Interviewer: Which surface of the target does this nanobody cover?

Designer: Mostly a set of strands on the [ribosomal protein bS18]-alanine N-acetyltransferase of Paraferrimonas sedimenticola, where hydrophobic side chains lie beside acidic ones. All structures and binding effects here are computed estimates, not measurements.

Interviewer: The target sequence is: MADLDAITAIEQTAHLAPWGDSSLQACFDEHHDFVGLFEGAKLQGYFVSHYVLDEASLLNICVAPNAQGKGLGNQLMQQVIAAAKRRQCASLFLEVRASNLAANKLYLRHGFVELAIRKGYYPGVDGSPREDARVMQLLLA

The starting binder is: EVQLVESGGGLVQTGDSLRLSCAASGSTDHILYMAWFRQAPGKQRELVARVYVNGVEQYADFAKVRFTISRDTAKQTVYLQMSSLRPEDTAVYYCAVLFIRPAYWGQGTQVTVSS

In silico complex, binder last:
Amino acid sequence: MADLDAITAIEQTAHLAPWGDSSLQACFDEHHDFVGLFEGAKLQGYFVSHYVLDEASLLNICVAPNAQGKGLGNQLMQQVIAAAKRRQCASLFLEVRASNLAANKLYLRHGFVELAIRKGYYPGVDGSPREDARVMQLLLA
Amino acid sequence: EVQLVESGGGLVQTGDSLRLSCAASGSTDHILYMAWFRQAPGKQRELVARVYVNGVEQYADFAKVRFTISRDTAKQTVYLQMSSLRPEDTAVYYCAVLFIRPAYWGQGTQVTVSS
Repeated sequence: MADLDAITAIEQTAHLAPWGDSSLQACFDEHHDFVGLFEGAKLQGYFVSHYVLDEASLLNICVAPNAQGKGLGNQLMQQVIAAAKRRQCASLFLEVRASNLAANKLYLRHGFVELAIRKGYYPGVDGSPREDARVMQLLLA
Repeated sequence: EVQLVESGGGLVQTGDSLRLSCAASGSTDHILYMAWFRQAPGKQRELVARVYVNGVEQYADFAKVRFTISRDTAKQTVYLQMSSLRPEDTAVYYCAVLFIRPAYWGQGTQVTVSS
């Protein structure tokens, strides 16, 4: 189990890159889970979930590049699901780029099903056209 | 921002039917579900039924037989058809809409069922 101070320091560093600062700041309240997976003091991955009504949403899940391919994505996903069940949520939702094959496979493996497609939801990368989001749902109850 | 307007409540007798409606307006793209909740005096708000964007419906146990939820996607309106009403169904009925981040509530519509 990782030290709380180490988790906080690493989370602050990791938060600044993929999301805007305001998005990261909004996740430090009672309506979110922000959980790191450590090996010793080294952050291997983390997830951020949001809770509203009786529903959970996975906002971000990340495995450090040097820890990929070791089953940590499955381990993190199991913790995401367990946390939502502890909060007695009926469903767990997420949004994922249609082109993110690894994330899509991970979610399908854990029983997520497609709920909707949000056309052009994500900005394109390096001048690419906008990309669709798959909205996925895992029923928990 | 989403605005929710409930209607259809009222005073009825045991055994009667009522149809509640809730119209959603504003930024209604990306709705995940529309739902009905109810709150009786002195009780916590509880789910009655919800309908997800893909059409899947879920009902609380007390509602499974007597109530039907439906959605008109063109009008962004959700309905709750209630039949065989009982005095214990007396409550304020609230419409709710869920997105990934926020949820929105209506102001509520009173349903009162007399013996």

Numbering is sequential along each chain. Every mutation is in the binder, and each round is compared with the parent sequence, the best so far. Will proline 102 to glycine let the binder engage the target more strongly?

Designer: Yes, more strongly, in the prediction. This CDR3 proline has no lasting contact, whereas glycine grazes target His50 and Val52. Binder Leu98 gains contact with Val52, while binder Tyr33 leaves target Leu53. Freed from proline's ring, the loop may settle better against the strands. Gly102 carries forward.

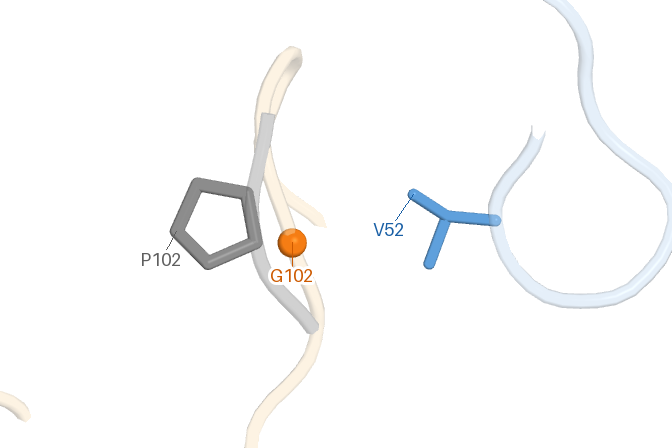
Proline 102 to glycine near target Val52, with the old side chain gray, the new residue orange and the target blue. The close-ups each come from a single predicted structure, whose polar contacts are dashed; the text counts only contacts that most of the models share.

Interviewer: Does the variant with leucine 32 to lysine, arginine 50 to asparagine and isoleucine 100 to leucine bind more tightly than the parent sequence?

Designer: No, predicted binding is far weaker, with no reliable placement. In the parent, Leu32 rests on target Phe93, Arg50 forms salt bridges with target Asp54 and Glu55, and Ile100 meets target Ser57 and Glu95. Any of these changes could be responsible.

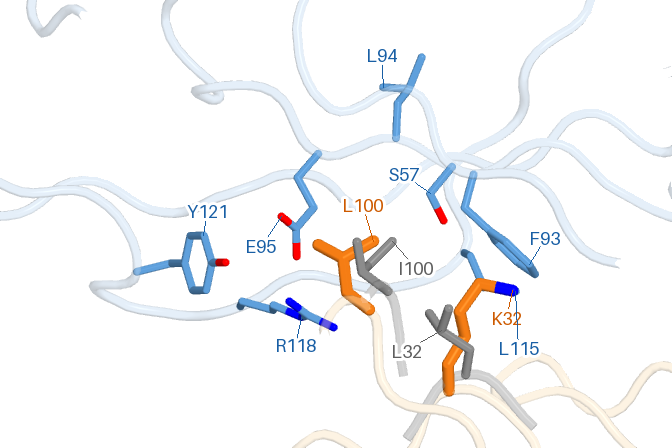
Isoleucine 100 to leucine and leucine 32 to lysine, overlaid on the parent's pose near target Ser57, Phe93 and Glu95.

Interviewer: How does asparagine 54 to aspartate affect recognition of the target?

Designer: Predicted recognition suffers. This CDR2 position still touches target Leu115, and binder Tyr33 regains target Leu53, so the contacts don't explain it. A negative charge may be unwelcome beside leucine.

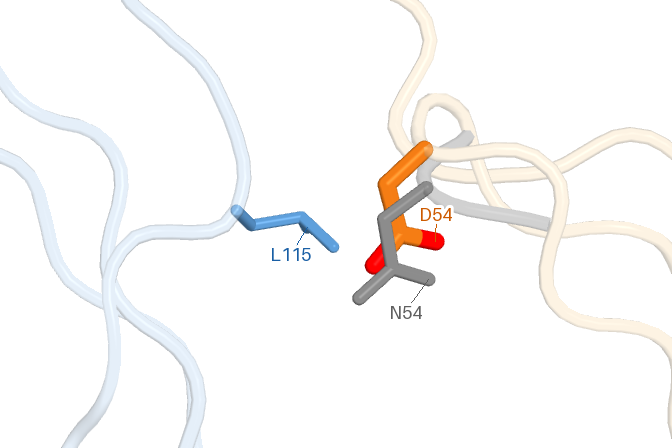
Asparagine 54 to aspartate beside target Leu115.

Interviewer: Do arginine 50 to lysine, isoleucine 100 to arginine and arginine 101 to glutamine bring stronger binding?

Designer: No, modelled binding weakens. Lys50 keeps the salt bridges, and Arg100 adds one to target Glu95, plus hydrogen bonds to target His50 and Leu58. But position 101 loses target Leu59, and binder Ala103 loses target Leu53. The new polar contacts may not repay the lost packing.

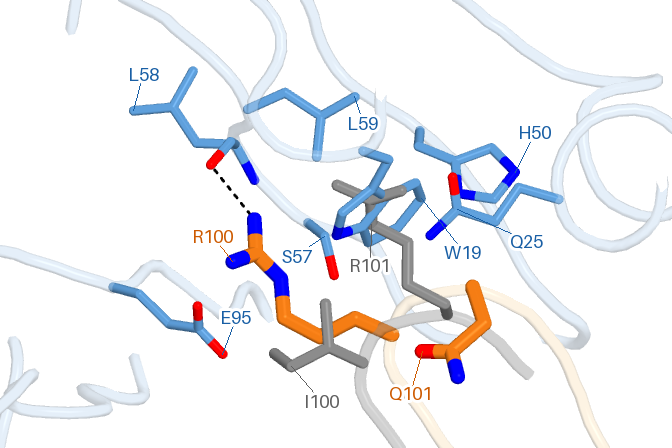
Isoleucine 100 to arginine and arginine 101 to glutamine among target His50, Leu58, Leu59 and Glu95.

Interviewer: Will asparagine 54 to alanine strengthen engagement?

Designer: No, it is predicted to be much weaker. Alanine lies against target Leu115 as asparagine does, leaving the drop unexplained by contacts. Perhaps asparagine supports the shape of CDR2.

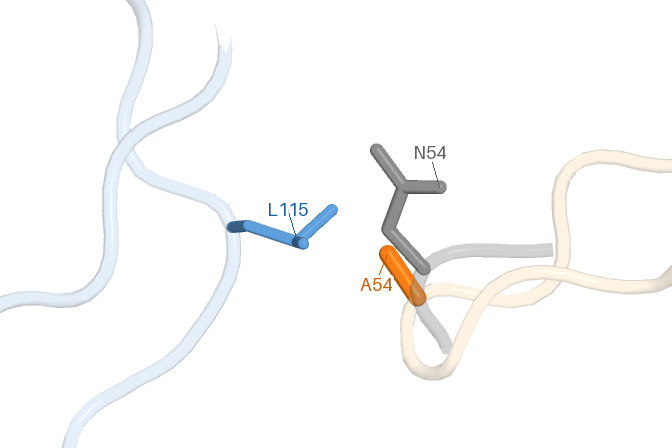
Asparagine 54 to alanine beside target Leu115.

Interviewer: Does the asparagine 54 to proline variant bind more tightly?

Designer: No, computed binding is far weaker. The parent's asparagine touches target Leu115, but this variant has no dependable pose. Proline restricts the backbone and could distort the loop.

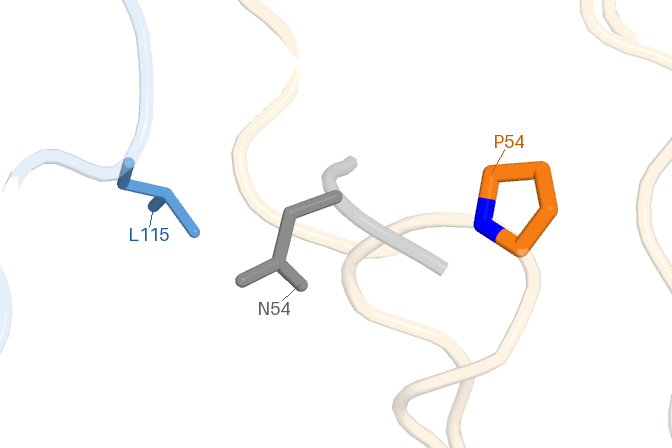
Asparagine 54 to proline, overlaid on the parent's pose beside target Leu115.

Interviewer: What happens to recognition with leucine 32 to tyrosine?

Designer: Predicted recognition suffers greatly. This CDR1 position keeps target Phe93, adding contact with target Val135 and a hydrogen bond to target Glu95, while binder Ala103 loses target Leu53. The contacts hardly explain it, though the larger ring might shift the binder.

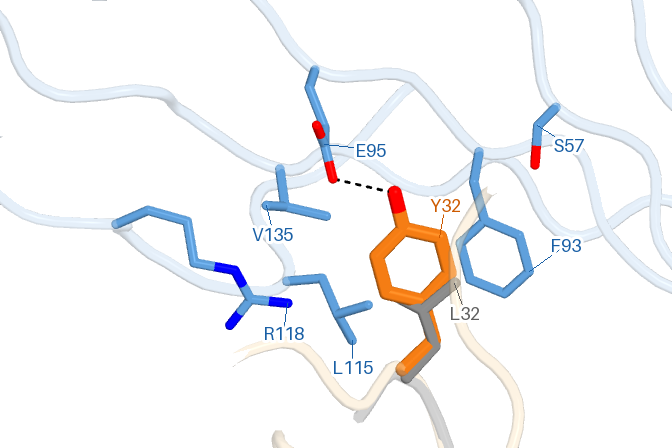
Leucine 32 to tyrosine near target Phe93, Glu95 and Val135.

Interviewer: Does leucine 32 to aspartate bring stronger binding?

Designer: No, modelled binding weakens sharply, and the pose is uncertain. A short, charged side chain is probably a poor substitute for leucine against the ring of target Phe93.

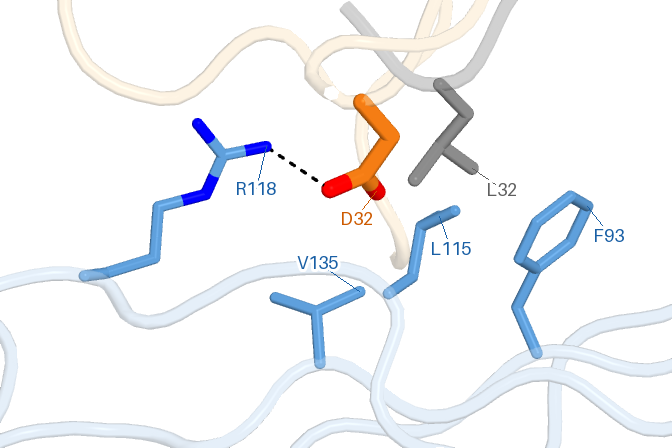
Leucine 32 to aspartate near target Phe93, Leu115 and Val135.

Interviewer: Will leucine 32 to histidine, arginine 50 to tyrosine and tyrosine 52 to leucine strengthen engagement?

Designer: No, expected engagement is far weaker, without a trustworthy placement. The binder gives up its leucine on target Phe93, its charge facing target Asp54 and Glu55, and a tyrosine that hydrogen-bonds to target Glu55 and Ser91. Their shares can't be separated.

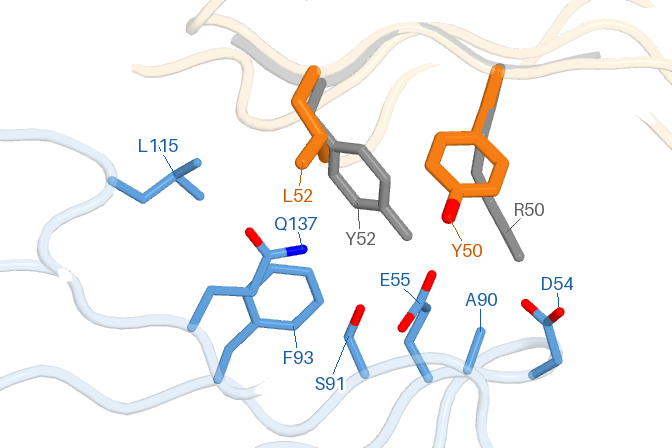
Tyrosine 52 to leucine and arginine 50 to tyrosine, overlaid on the parent's pose near target Asp54, Glu55 and Phe93.

Interviewer: Is binding tighter with valine 53 to threonine, asparagine 54 to valine and isoleucine 100 to threonine?

Designer: No, predicted binding is much weaker, with no settled pose. In the parent, positions 53 and 54 touch target Leu115, and Ile100 meets target Ser57 and Glu95. Reduced hydrophobic surface or the missing asparagine could be responsible.

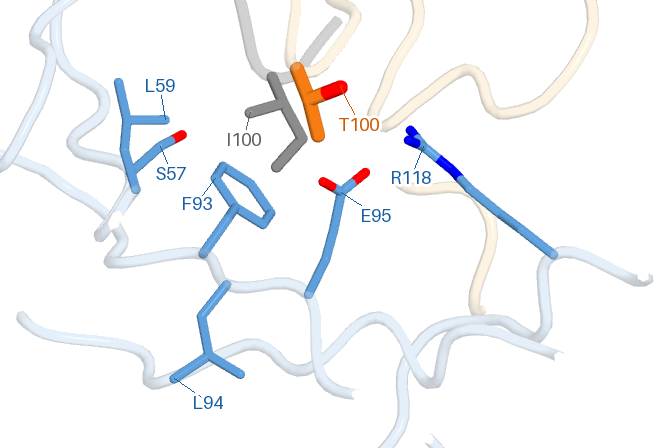
Isoleucine 100 to threonine, overlaid on the parent's pose near target Ser57 and Glu95.

Interviewer: How does tyrosine 52 to tryptophan affect recognition?

Designer: Computed recognition suffers badly, and placement is unreliable. Besides hydrogen-bonding, the tyrosine fits against target Phe93 and Gln137. Tryptophan lacks its hydroxyl and may be too bulky.

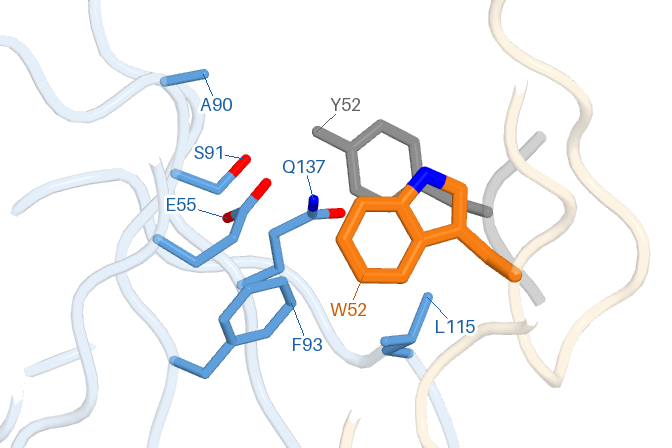
Tyrosine 52 to tryptophan near target Glu55, Ser91, Phe93 and Gln137.

Interviewer: Does tyrosine 33 to isoleucine produce stronger binding?

Designer: No, predicted binding weakens greatly. Isoleucine still touches target Glu55 and adds target Phe93, but binder Leu98 loses Phe93, binder Ala103 loses target Leu53, and binder Tyr52 loses its bond to target Ser91. The branched side chain may unsettle its neighbours.

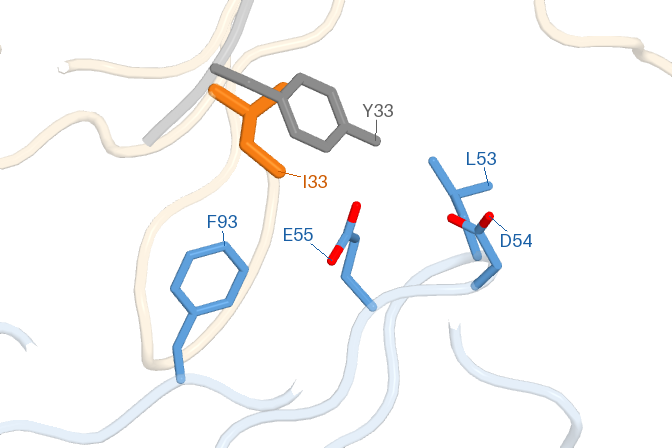
Tyrosine 33 to isoleucine near target Glu55 and Phe93.

Interviewer: Will tyrosine 33 to isoleucine strengthen engagement alongside glutamine 58 to isoleucine and alanine 103 to methionine?

Designer: No, modelled engagement is far weaker, with no convincing pose. The parent's Gln58 only brushes target Leu139, while its Ala103 sits on target Leu53. Methionine might crowd that spot, but Ile33 is already costly alone.

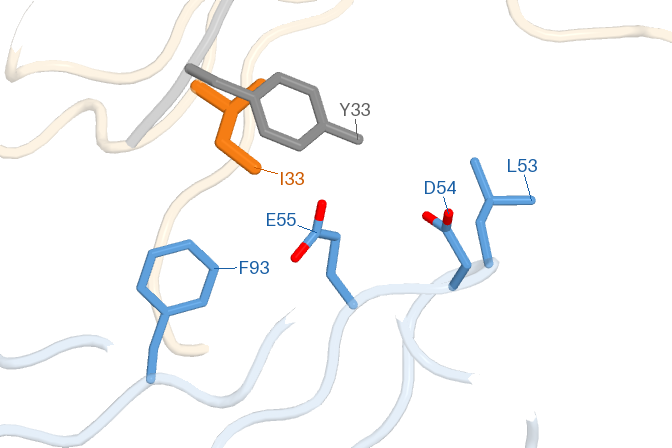
Tyrosine 33 to isoleucine near target Leu53, Glu55 and Phe93.

Interviewer: Is binding tighter with histidine 30 to glycine, tyrosine 33 to arginine and leucine 98 to isoleucine?

Designer: No, computed binding is much weaker. Arg33 gains a salt bridge to target Glu55, but position 98 loses target Val52, Glu55 and Phe93, and Gly30 retains only a backbone hydrogen bond to target Arg118. Lost packing may outweigh the new charge pair.

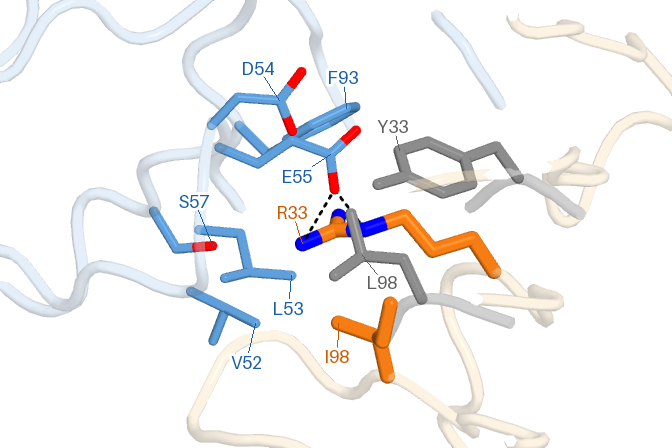
Tyrosine 33 to arginine and leucine 98 to isoleucine near target Val52, Glu55 and Phe93.

Interviewer: What does arginine 50 to phenylalanine do to recognition?

Designer: Predicted recognition falls steeply, leaving the pose in doubt. Phenylalanine cannot replace the salt bridges to target Asp54 and Glu55, so this single mutation suggests that positive charge matters here.

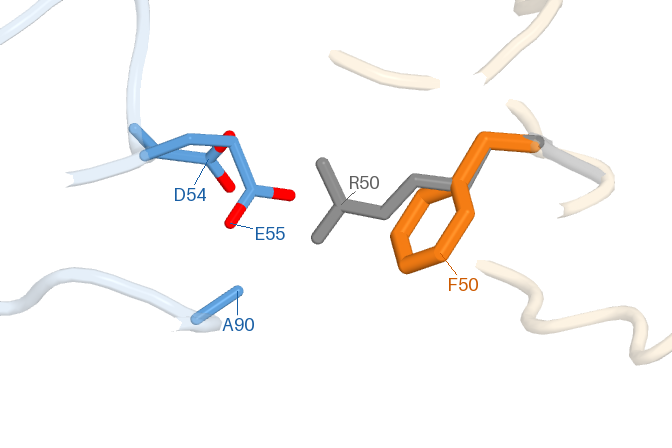
Arginine 50 to phenylalanine, overlaid on the parent's pose beside target Asp54 and Glu55.

Interviewer: Do tyrosine 33 to glutamate, tyrosine 52 to arginine and valine 53 to isoleucine bring stronger binding?

Designer: No, expected binding is far weaker, and no clear placement emerges. Both parent tyrosines contact target Glu55, and the valine touches target Leu115. Glutamate might repel Glu55, and losing the ring against target Phe93 could also hurt.

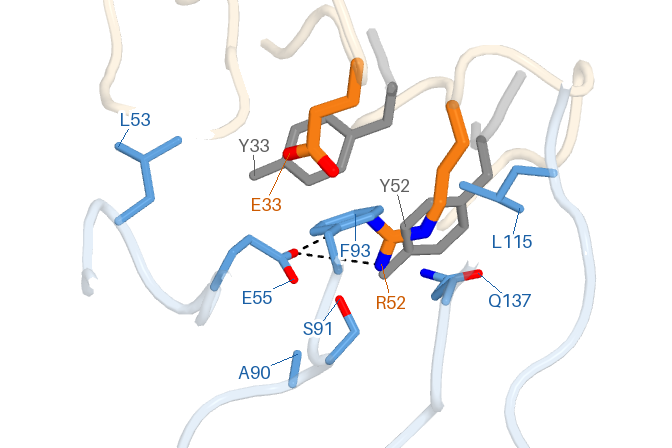
Tyrosine 52 to arginine and tyrosine 33 to glutamate near target Glu55 and Phe93.

Interviewer: Will tyrosine 33 to glutamine let the binder engage more strongly?

Designer: Yes, predicted engagement is stronger. Where tyrosine simply leans on target Glu55, glutamine hydrogen-bonds to it, and a slim, neutral amide plausibly suits that acid. Binder Leu98 trades target Val52 for Leu53, and binder Ile100 gains target Leu94. Gln33 carries forward.

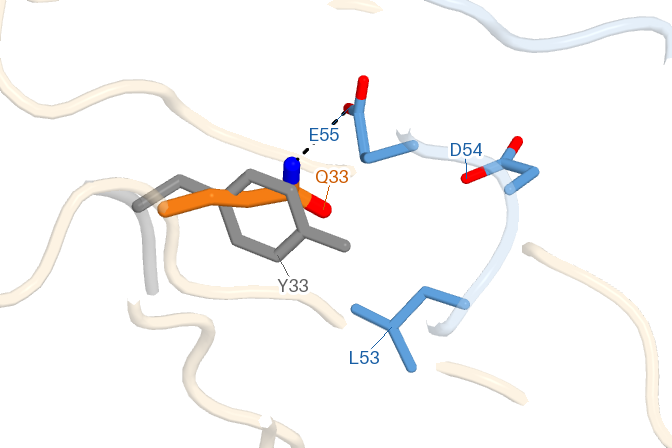
Tyrosine 33 to glutamine near target Leu53, Asp54 and Glu55.

Interviewer: Is binding tighter with histidine 30 to glycine, isoleucine 100 to phenylalanine and glycine 102 to alanine?

Designer: Yes, modelled binding is tighter. Phe100 keeps isoleucine's contacts with target Ser57, Phe93, Leu94 and Glu95 and also reaches Leu59, while binder Leu32 gains target Leu115. Gly30 loses the hydrogen bonds to target Arg118, and Ala102 just skims target Val52. The broader ring may help, but no mutation is isolated. All three are kept.

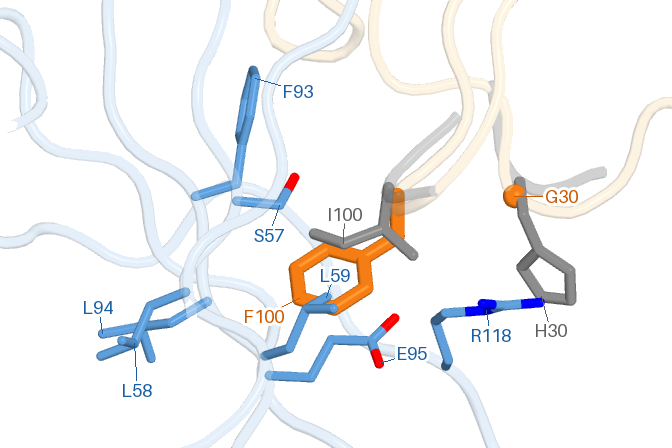
Isoleucine 100 to phenylalanine and histidine 30 to glycine near target Ser57, Leu59, Phe93 and Arg118.

Interviewer: Which design is best overall?

Designer: The one with Gly30, Gln33, Phe100 and Ala102, predicted to bind far better than the start, with a confidently modelled interface. Its sequence is: EVQLVESGGGLVQTGDSLRLSCAASGSTDGILQMAWFRQAPGKQRELVARVYVNGVEQYADFAKVRFTISRDTAKQTVYLQMSSLRPEDTAVYYCAVLFFRAAYWGQGTQVTVSS

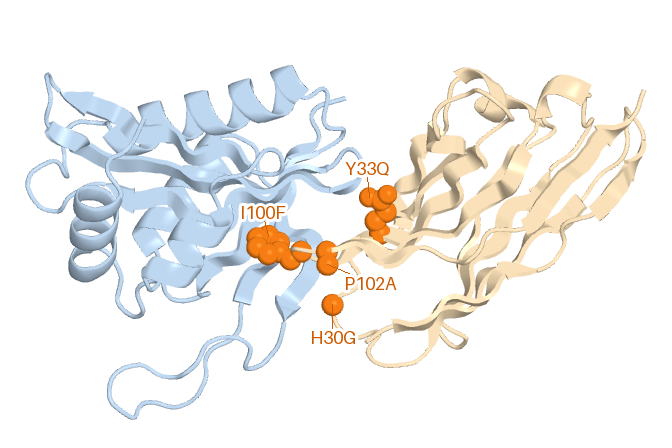
The final complex, with the target pale blue, the binder pale orange and the changed side chains as orange spheres.

Interviewer: What does this target want from a binder?

Designer: The predictions favor a positive charge at binder position 50 facing target Asp54 and Glu55, with binder Gln33 and Tyr52 hydrogen-bonding to Glu55. Around these they favor hydrophobic cover: binder Leu32, Leu98 and Phe100 on target Phe93, and binder Phe37, Ala103 and Trp105 on target Leu53. They also prefer asparagine at binder position 54 and a small residue instead of proline at 102.

They argue against charge or extra bulk at binder position 32, tryptophan at 52, isoleucine at 33, and trading existing packing for extra salt bridges.